Client: The target is the Holliday junction resolvase RusA from Paracoccaceae: MIVARIILPWPPSNLSPNGSQKGLRGKRASARAYKATCAAIMREKGRAVQKLPAGAVVERVTLTYCPPPRVRLNGYDFDNMGKRMKQGLDALAEAIGVDDGEWLELLQKRGERCRDGAVIVEIEVGE
The starting antibody Fv, with heavy (HC) and light (LC) chains each numbered sequentially: VH: QVQLQESGGGLVNLGGSMTLSCVASGFTFSNHIMSWVRQTPEKTLELVAAIWPDGNFIYYPDTLKGRVTISRDNAKKTLYLQMSSLNFEDTALYYCARNRRGSYAFDYWGQGTTVTVSS VL: DIELTQSPPSLPVSLGDQVSISCRSSQSVVDDRGTNMLHWYLQKPGQSPKLVIYKASIRASGVPDRFSGSGSGTDFTLKISRVAAEDLGLYFCSQSLIAPQTFGSGTKLEIK

Predicted structure:
Amino acid sequence: MIVARIILPWPPSNLSPNGSQKGLRGKRASARAYKATCAAIMREKGRAVQKLPAGAVVERVTLTYCPPPRVRLNGYDFDNMGKRMKQGLDALAEAIGVDDGEWLELLQKRGERCRDGAVIVEIEVGE
Amino acid sequence: QVQLQESGGGLVNLGGSMTLSCVASGFTFSNHIMSWVRQTPEKTLELVAAIWPDGNFIYYPDTLKGRVTISRDNAKKTLYLQMSSLNFEDTALYYCARNRRGSYAFDYWGQGTTVTVSS
Amino acid sequence: DIELTQSPPSLPVSLGDQVSISCRSSQSVVDDRGTNMLHWYLQKPGQSPKLVIYKASIRASGVPDRFSGSGSGTDFTLKISRVAAEDLGLYFCSQSLIAPQTFGSGTKLEIK
Repeated sequence: MIVARIILPWPPSNLSPNGSQKGLRGKRASARAYKATCAAIMREKGRAVQKLPAGAVVERVTLTYCPPPRVRLNGYDFDNMGKRMKQGLDALAEAIGVDDGEWLELLQKRGERCRDGAVIVEIEVGE
Repeated sequence: QVQLQESGGGLVNLGGSMTLSCVASGFTFSNHIMSWVRQTPEKTLELVAAIWPDGNFIYYPDTLKGRVTISRDNAKKTLYLQMSSLNFEDTALYYCARNRRGSYAFDYWGQGTTVTVSS
Repeated sequence: DIELTQSPPSLPVSLGDQVSISCRSSQSVVDDRGTNMLHWYLQKPGQSPKLVIYKASIRASGVPDRFSGSGSGTDFTLKISRVAAEDLGLYFCSQSLIAPQTFGSGTKLEIK
């Protein structure tokens, strides 16, 4: 059963692994800001992500990518997005108390385009 | 025959506490997610809490977190609900329900136990 | 939370009528395998709810074949051919894709 559904902002493009060395300071700042934003969303009332009890099995985490209008539908790939989402997933792992190395499956999907872009994150706990 | 029997309801003062129990029979209790579902006087149905087979995961709706505790004793085939800081909105008929494997549908319900919060 | 909107809220009938009850979800209730995680319950007067249809279209054990469920995604229908007296009561749809499981507001099936 899906026990949490979180809408995260579209990750900054400068978090791509192909970023220039001249942008390294900006990349570190963007990574910290993105992680902080994701963590704040996970703590909001009405959207709070539950810390999972010890021994809980995260069966699947699903990332659904919903690009903003400026991003072409084929203008991103899952490898690049996975790397751009690293700080968002770190925030999630901290919020639920289960390291991403212990998640049984990580699924990436293409979603519908939306005004500001989004990444929908769903957490499934098995029965 | 699957049977679920709730008990422990009654009249309780505003801000009070109580514990509901549900005794199960006729199925392998330890294989199922078990839930508490309440029906308000307006007939609205609401999930109160759910607990996974080994107690390894518990779900509470945000509006009830911190005020309710679900637990289970698989050896006694018994489900529990502890409620505290009761308010008038907690007045309802409380059902014990079994979650069907795979679909999570509530495939069996008890007869319910009534909780009435008064001042 | 996924909201479920039922219509109509009340449905007066004569015995033997064919009826339909509608349920619409605020978002898709389809899982990653294409399964509709939407279910229907009947609460007869003075009784607890009983499962009638699960996964949109599968009849629960002991449910007569005059009950059928259809729909996909966000729009679902429960149909009853030849309504019998034992079919009267309060009908709820429910979703189980995303916790908390939520219920529709109910449709009361009653005699004219």

Consultant: The complexes are modeled, so every structure and binding outcome is computed rather than measured.

Client: Is the design with HC Arg101Lys and LC Ser96Leu a poorer binder than the starting one?

Consultant: Yes, it is predicted to be far poorer. Originally, HC Arg101 in CDR-H3 grazes target Glu127, and LC Ser96 in CDR-L3 grazes target Met1. The mutant has no reliable pose, and this design cannot separate the two mutations.

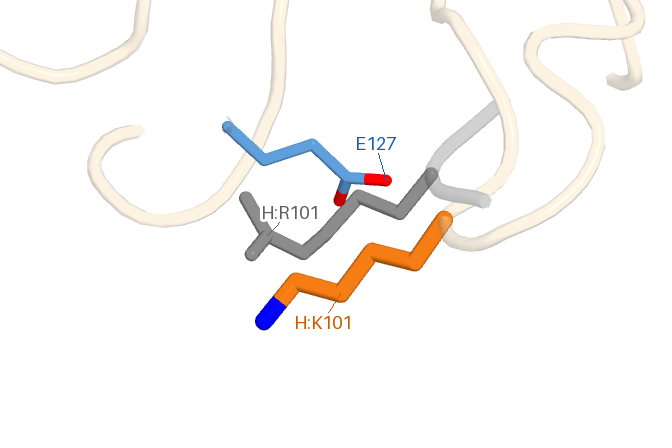
HC Arg101Lys beside target Glu127, with the old side chain gray, the new one orange and target residues blue. In every panel, a dashed line is a polar contact in that particular model; the text follows the consensus of the predictions, so the two can differ.

Client: Good or bad for binding: LC Gln27Glu?

Consultant: Good, by prediction. This CDR-L1 glutamine hardly reaches Arg5 on a target strand, whereas glutamate forms a salt bridge with it, and LC Ile98 now packs against Arg5 too. Charge pairing probably explains the gain. This becomes the incumbent.

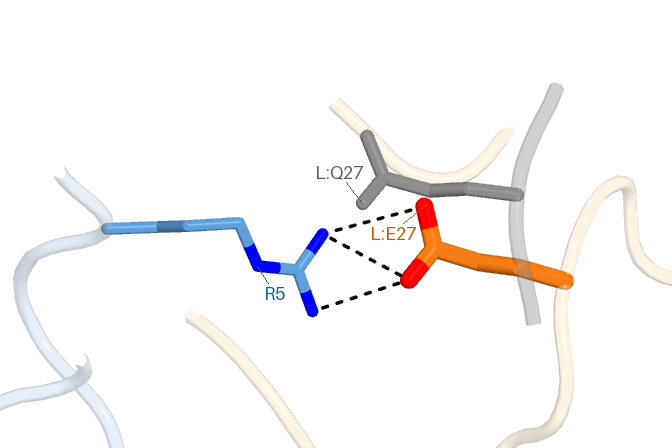
LC Gln27Glu with target Arg5.

Client: Does LC Ser96Arg represent an improvement?

Consultant: No, a large predicted regression. Replacing the small serine at the edge of target Met1 leaves no dependable pose. Both leucine and arginine here now accompany steep losses, suggesting limited room.

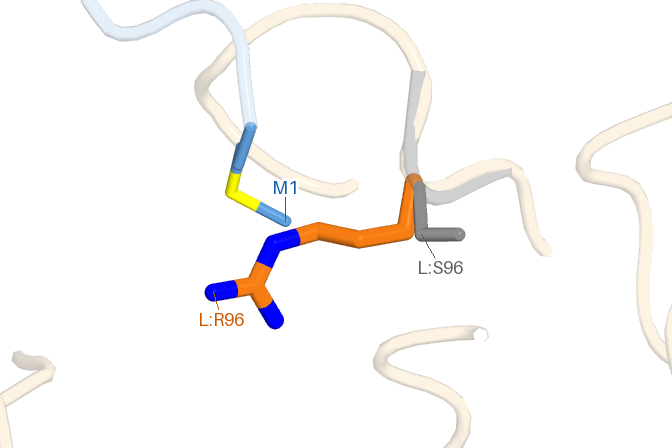
LC Ser96Arg near target Met1, laid onto the earlier design's pose.

Client: Is LC Leu97Phe with LC Ile98Leu an upgrade over the incumbent?

Consultant: Yes, a predicted upgrade, and both carry forward. In CDR-L3, LC 97 keeps its packing and backbone hydrogen bond with target Ile2, while LC 98 still rests against target Ile2 and Arg5. The new hydrophobic shapes may fit better, but unchanged contacts cannot explain the gain or apportion credit.

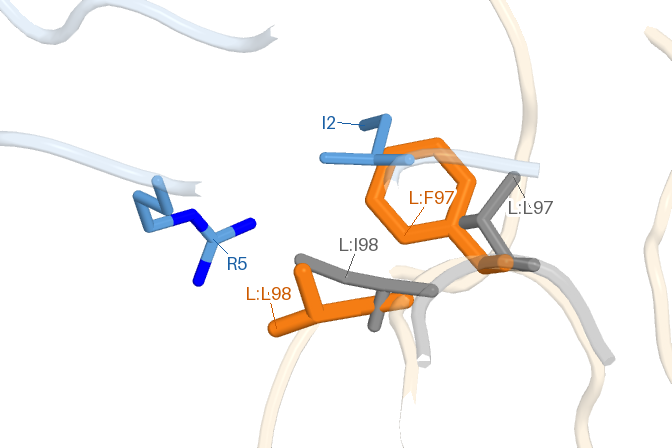
LC Leu97Phe and Ile98Leu with target Ile2 and Arg5.

Client: Do LC Glu27Asp and LC Leu98Ile make a poorer binder?

Consultant: Yes, poorer in the model. The salt bridge and packing at these positions survive, and HC Arg101 gains contact with target Glu127. However, LC Phe97 loses its backbone bond to target Ile2, and LC Ala99 leaves target Met1. The shorter acid or the beta-branched isoleucine may displace CDR-L3.

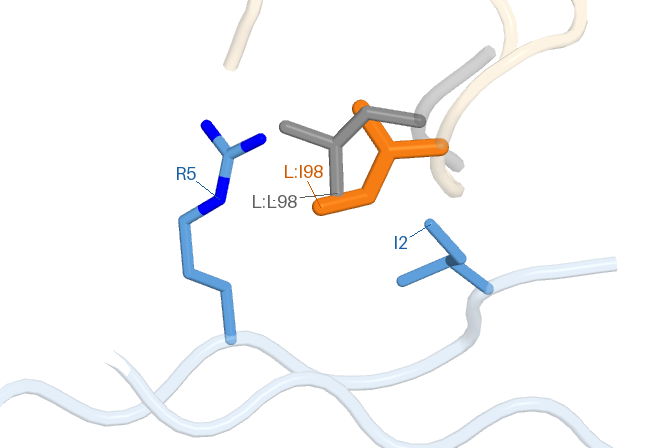
LC Leu98Ile with target Ile2 and Arg5.

Client: Good or bad for binding: HC Arg101Tyr?

Consultant: Bad, the prediction says. Tyrosine lies against target Glu127, which arginine only brushes, yet the added contact brings no benefit. Removing a positive charge near that acidic residue may be the cost.

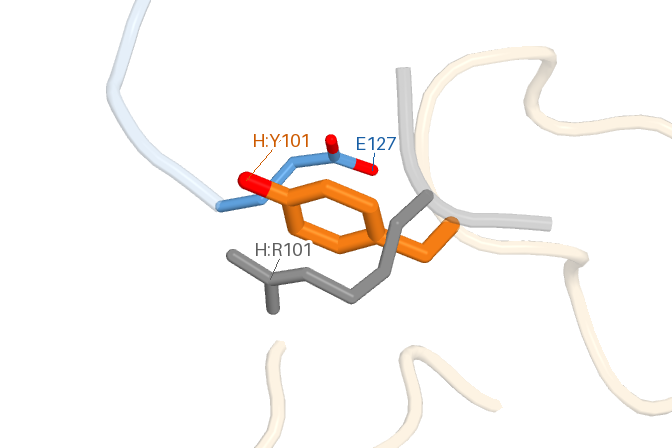
HC Arg101Tyr with target Glu127.

Client: Does HC Trp52Ile with LC Phe97Tyr improve binding?

Consultant: No, it is predicted to regress sharply, with no trustworthy pose. In the incumbent, HC Trp52 in CDR-H2 touches target Met1, Val3 and Glu127 and hydrogen-bonds to the target's Gly126 backbone. Isoleucine offers neither the broad ring nor its hydrogen-bond donor. That is a plausible cause, though the hydroxyl added at LC 97, by target Ile2, could contribute.

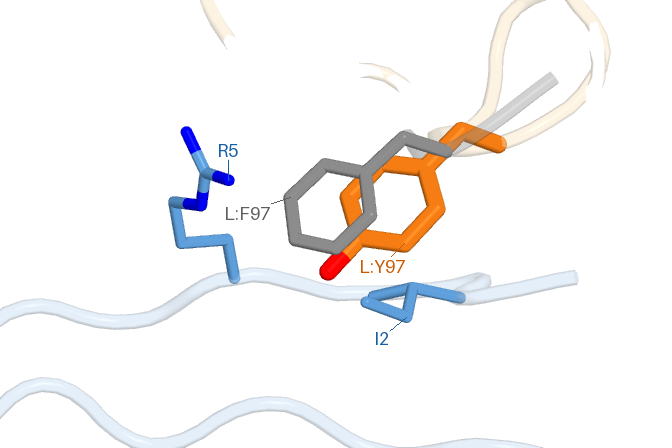
LC Phe97Tyr with target Ile2 and Arg5.

Client: Is HC Tyr104Ile an upgrade?

Consultant: No, a large predicted downgrade. This CDR-H3 tyrosine packs against target Met1 and Glu127 and hydrogen-bonds to the Met1 backbone. Isoleucine keeps both packing partners but loses the bond, so hydrophobic contact alone seems insufficient.

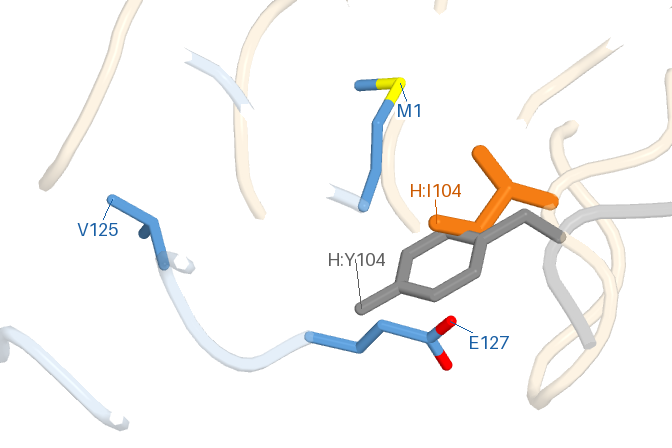
HC Tyr104Ile with target Met1, Val125 and Glu127.

Client: Is the design with HC Phe57Ile and HC Tyr59Arg a poorer binder?

Consultant: Yes, much poorer by prediction. In CDR-H2, phenylalanine covers target Val3, Leu52 and Val125, while isoleucine reaches only Val125. Arginine at HC 59 packs against target Val3, which tyrosine merely skims, and hydrogen-bonds to its backbone and to target Gln50. Lost hydrophobic coverage may outweigh those gains, but neither mutation is isolated.

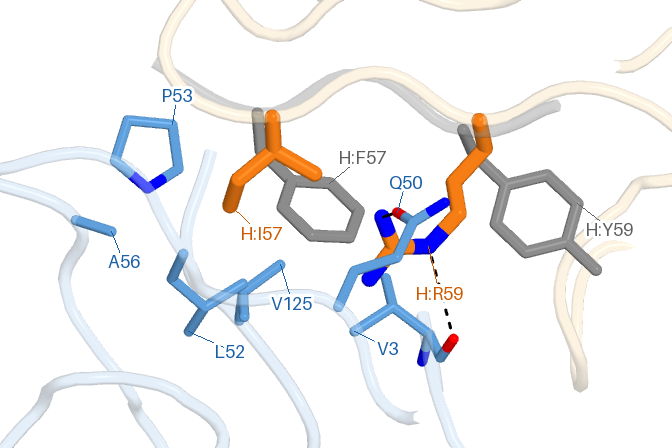
HC Phe57Ile and Tyr59Arg with target Val3, Gln50, Leu52 and Val125.

Client: Good or bad for binding: HC Arg101Lys alone?

Consultant: Neither, as modeled, so arginine stays. Lysine keeps the positive charge and the faint contact with target Glu127. This points to LC Ser96Leu as the likelier problem in their earlier pairing, although the background has since changed.

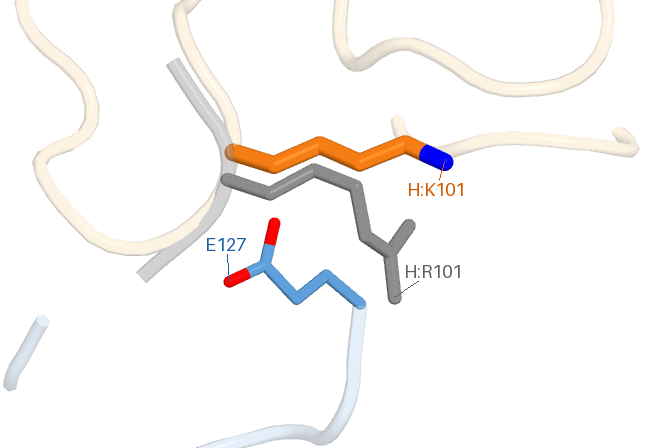
HC Arg101Lys with target Glu127.

Client: Does HC Tyr104Pro represent an improvement?

Consultant: No, a predicted regression. Proline still touches target Met1 but loses the hydrogen bond to it and the packing against target Glu127. HC Gly102 also loses its backbone bond to Glu127. Both replacements suggest that tyrosine's hydrogen bond matters, but the contacts don't explain why proline costs less than isoleucine.

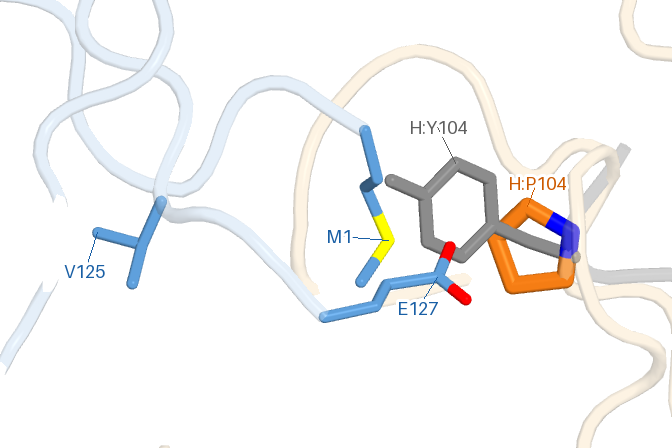
HC Tyr104Pro with target Met1, Val125 and Glu127.

Client: Is LC Asp32His an upgrade over the incumbent?

Consultant: Yes, a predicted upgrade, and the new incumbent. This CDR-L1 aspartate forms salt bridges with target Arg60 and Lys109 and touches target Leu107, but lies near the like charge of target Glu124. Histidine trades all that for a hydrogen bond and packing with Arg60, while HC Trp52 loses contact with target Met1. A largely neutral ring may suit this mixed-charge patch better. Relieving repulsion cannot guarantee a gain, though, since it also disappears in some poorer designs.

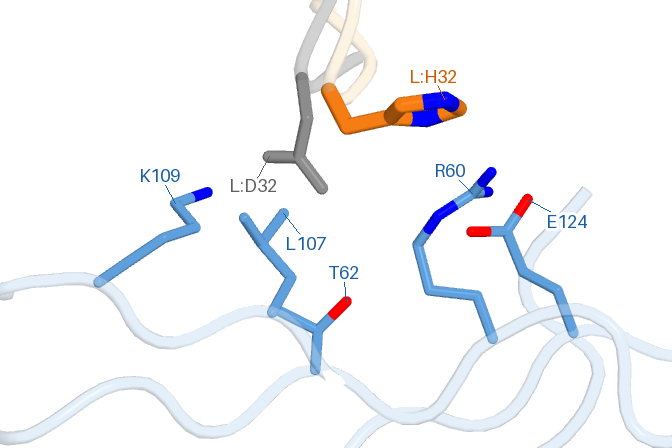
LC Asp32His with target Arg60, Leu107, Lys109 and Glu124.

Client: Is the HC Asn56Arg design a poorer binder?

Consultant: No, it is predicted to be about equivalent, so asparagine stays. Both residues at this CDR-H2 position touch Gly55 in a target loop. Arginine adds a hydrogen bond to that backbone, and HC Arg101 gains a salt bridge with target Glu127. Such polar contacts may only repay the cost of displacing water.

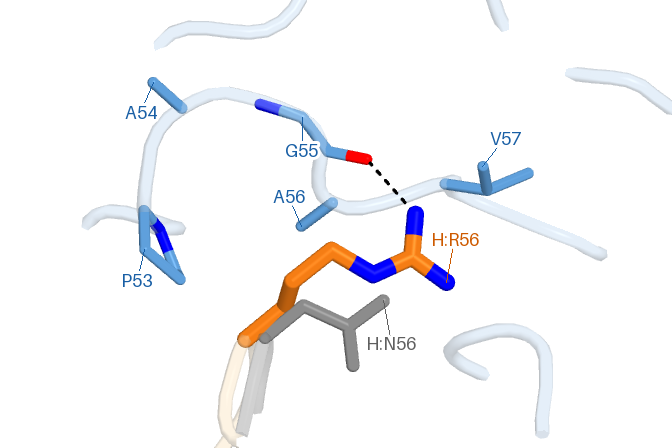
HC Asn56Arg with target Pro53, Ala54 and Gly55.

Client: Good or bad for binding: LC Ser96Arg with LC Leu98Ile?

Consultant: Very bad, by prediction. Arginine presses against target Met1, which serine scarcely meets, and isoleucine retains leucine's contacts with target Ile2 and Arg5. The contacts don't explain the drop, but LC Ser96Arg has already fared badly alone, making it the main suspect.

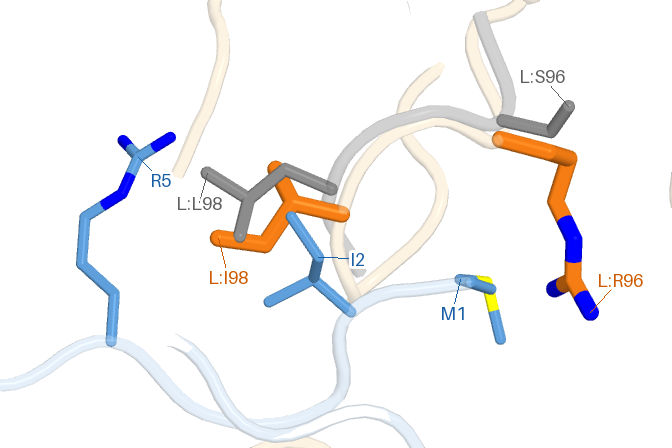
LC Ser96Arg and Leu98Ile with target Met1, Ile2 and Arg5.

Client: Does HC Asn56Phe with LC Leu98Met improve binding?

Consultant: No, the model shows a regression. HC 56 swaps target Gly55 for Pro53, and methionine keeps the contacts with target Ile2 and Arg5. Nearby, HC Phe57 and Ile58 pick up target Gln50. These changes don't account for the loss, and either mutation could be responsible.

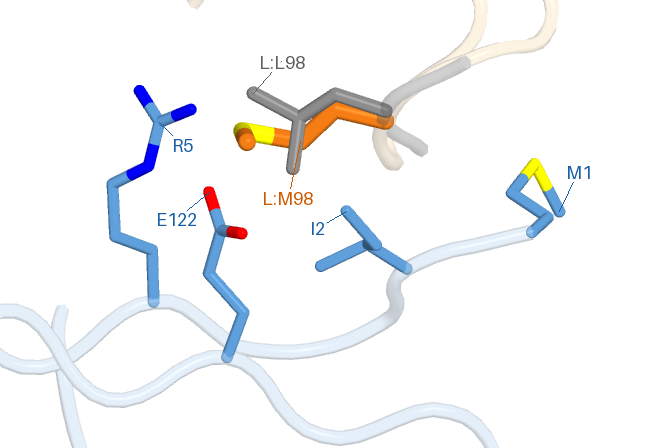
LC Leu98Met with target Met1, Ile2 and Arg5.

Client: Which design is best overall?

Consultant: The one carrying LC Gln27Glu, Asp32His, Leu97Phe and Ile98Leu. It is predicted to bind far better than the start, with a confidently modeled interface: VH: QVQLQESGGGLVNLGGSMTLSCVASGFTFSNHIMSWVRQTPEKTLELVAAIWPDGNFIYYPDTLKGRVTISRDNAKKTLYLQMSSLNFEDTALYYCARNRRGSYAFDYWGQGTTVTVSS VL: DIELTQSPPSLPVSLGDQVSISCRSSESVVDHRGTNMLHWYLQKPGQSPKLVIYKASIRASGVPDRFSGSGSGTDFTLKISRVAAEDLGLYFCSQSFLAPQTFGSGTKLEIK

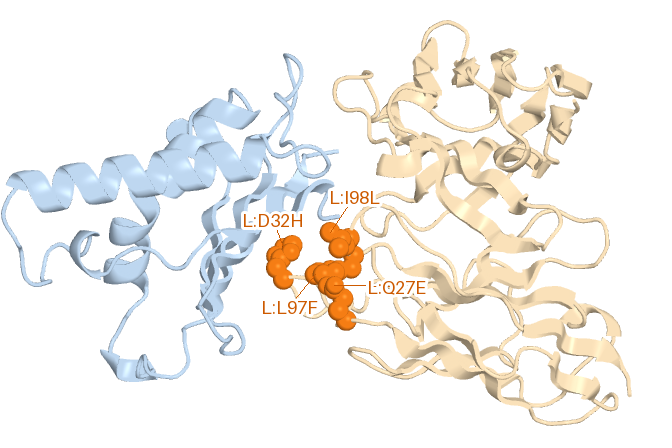
The final complex, with the target pale blue, the binder pale orange and side chains differing from the start as orange spheres.

Client: What does this target want from a binder?

Consultant: The predictions favor gripping both ends of its chain. HC Tyr104 bridges target Met1 and Glu127 and supplies a hydrogen bond, while HC Gly102 bonds to Glu127 through its backbone. Aromatics at HC 52 and 57 cover the area around target Val3, though both are replaced only in paired mutations. CDR-L3 holds target Ile2 through backbone bonds from LC 97 and 99, with hydrophobic phenylalanine and leucine favored together at LC 97 and 98.

Around that core, the predictions favor glutamate at LC 27 for target Arg5, histidine at LC 32 for target Arg60, a small serine at LC 96 and a positive residue at HC 101. They argue against enlarging LC 96, trading the core aromatics for aliphatic residues, or assuming that extra contacts mean the predicted binding will be tighter.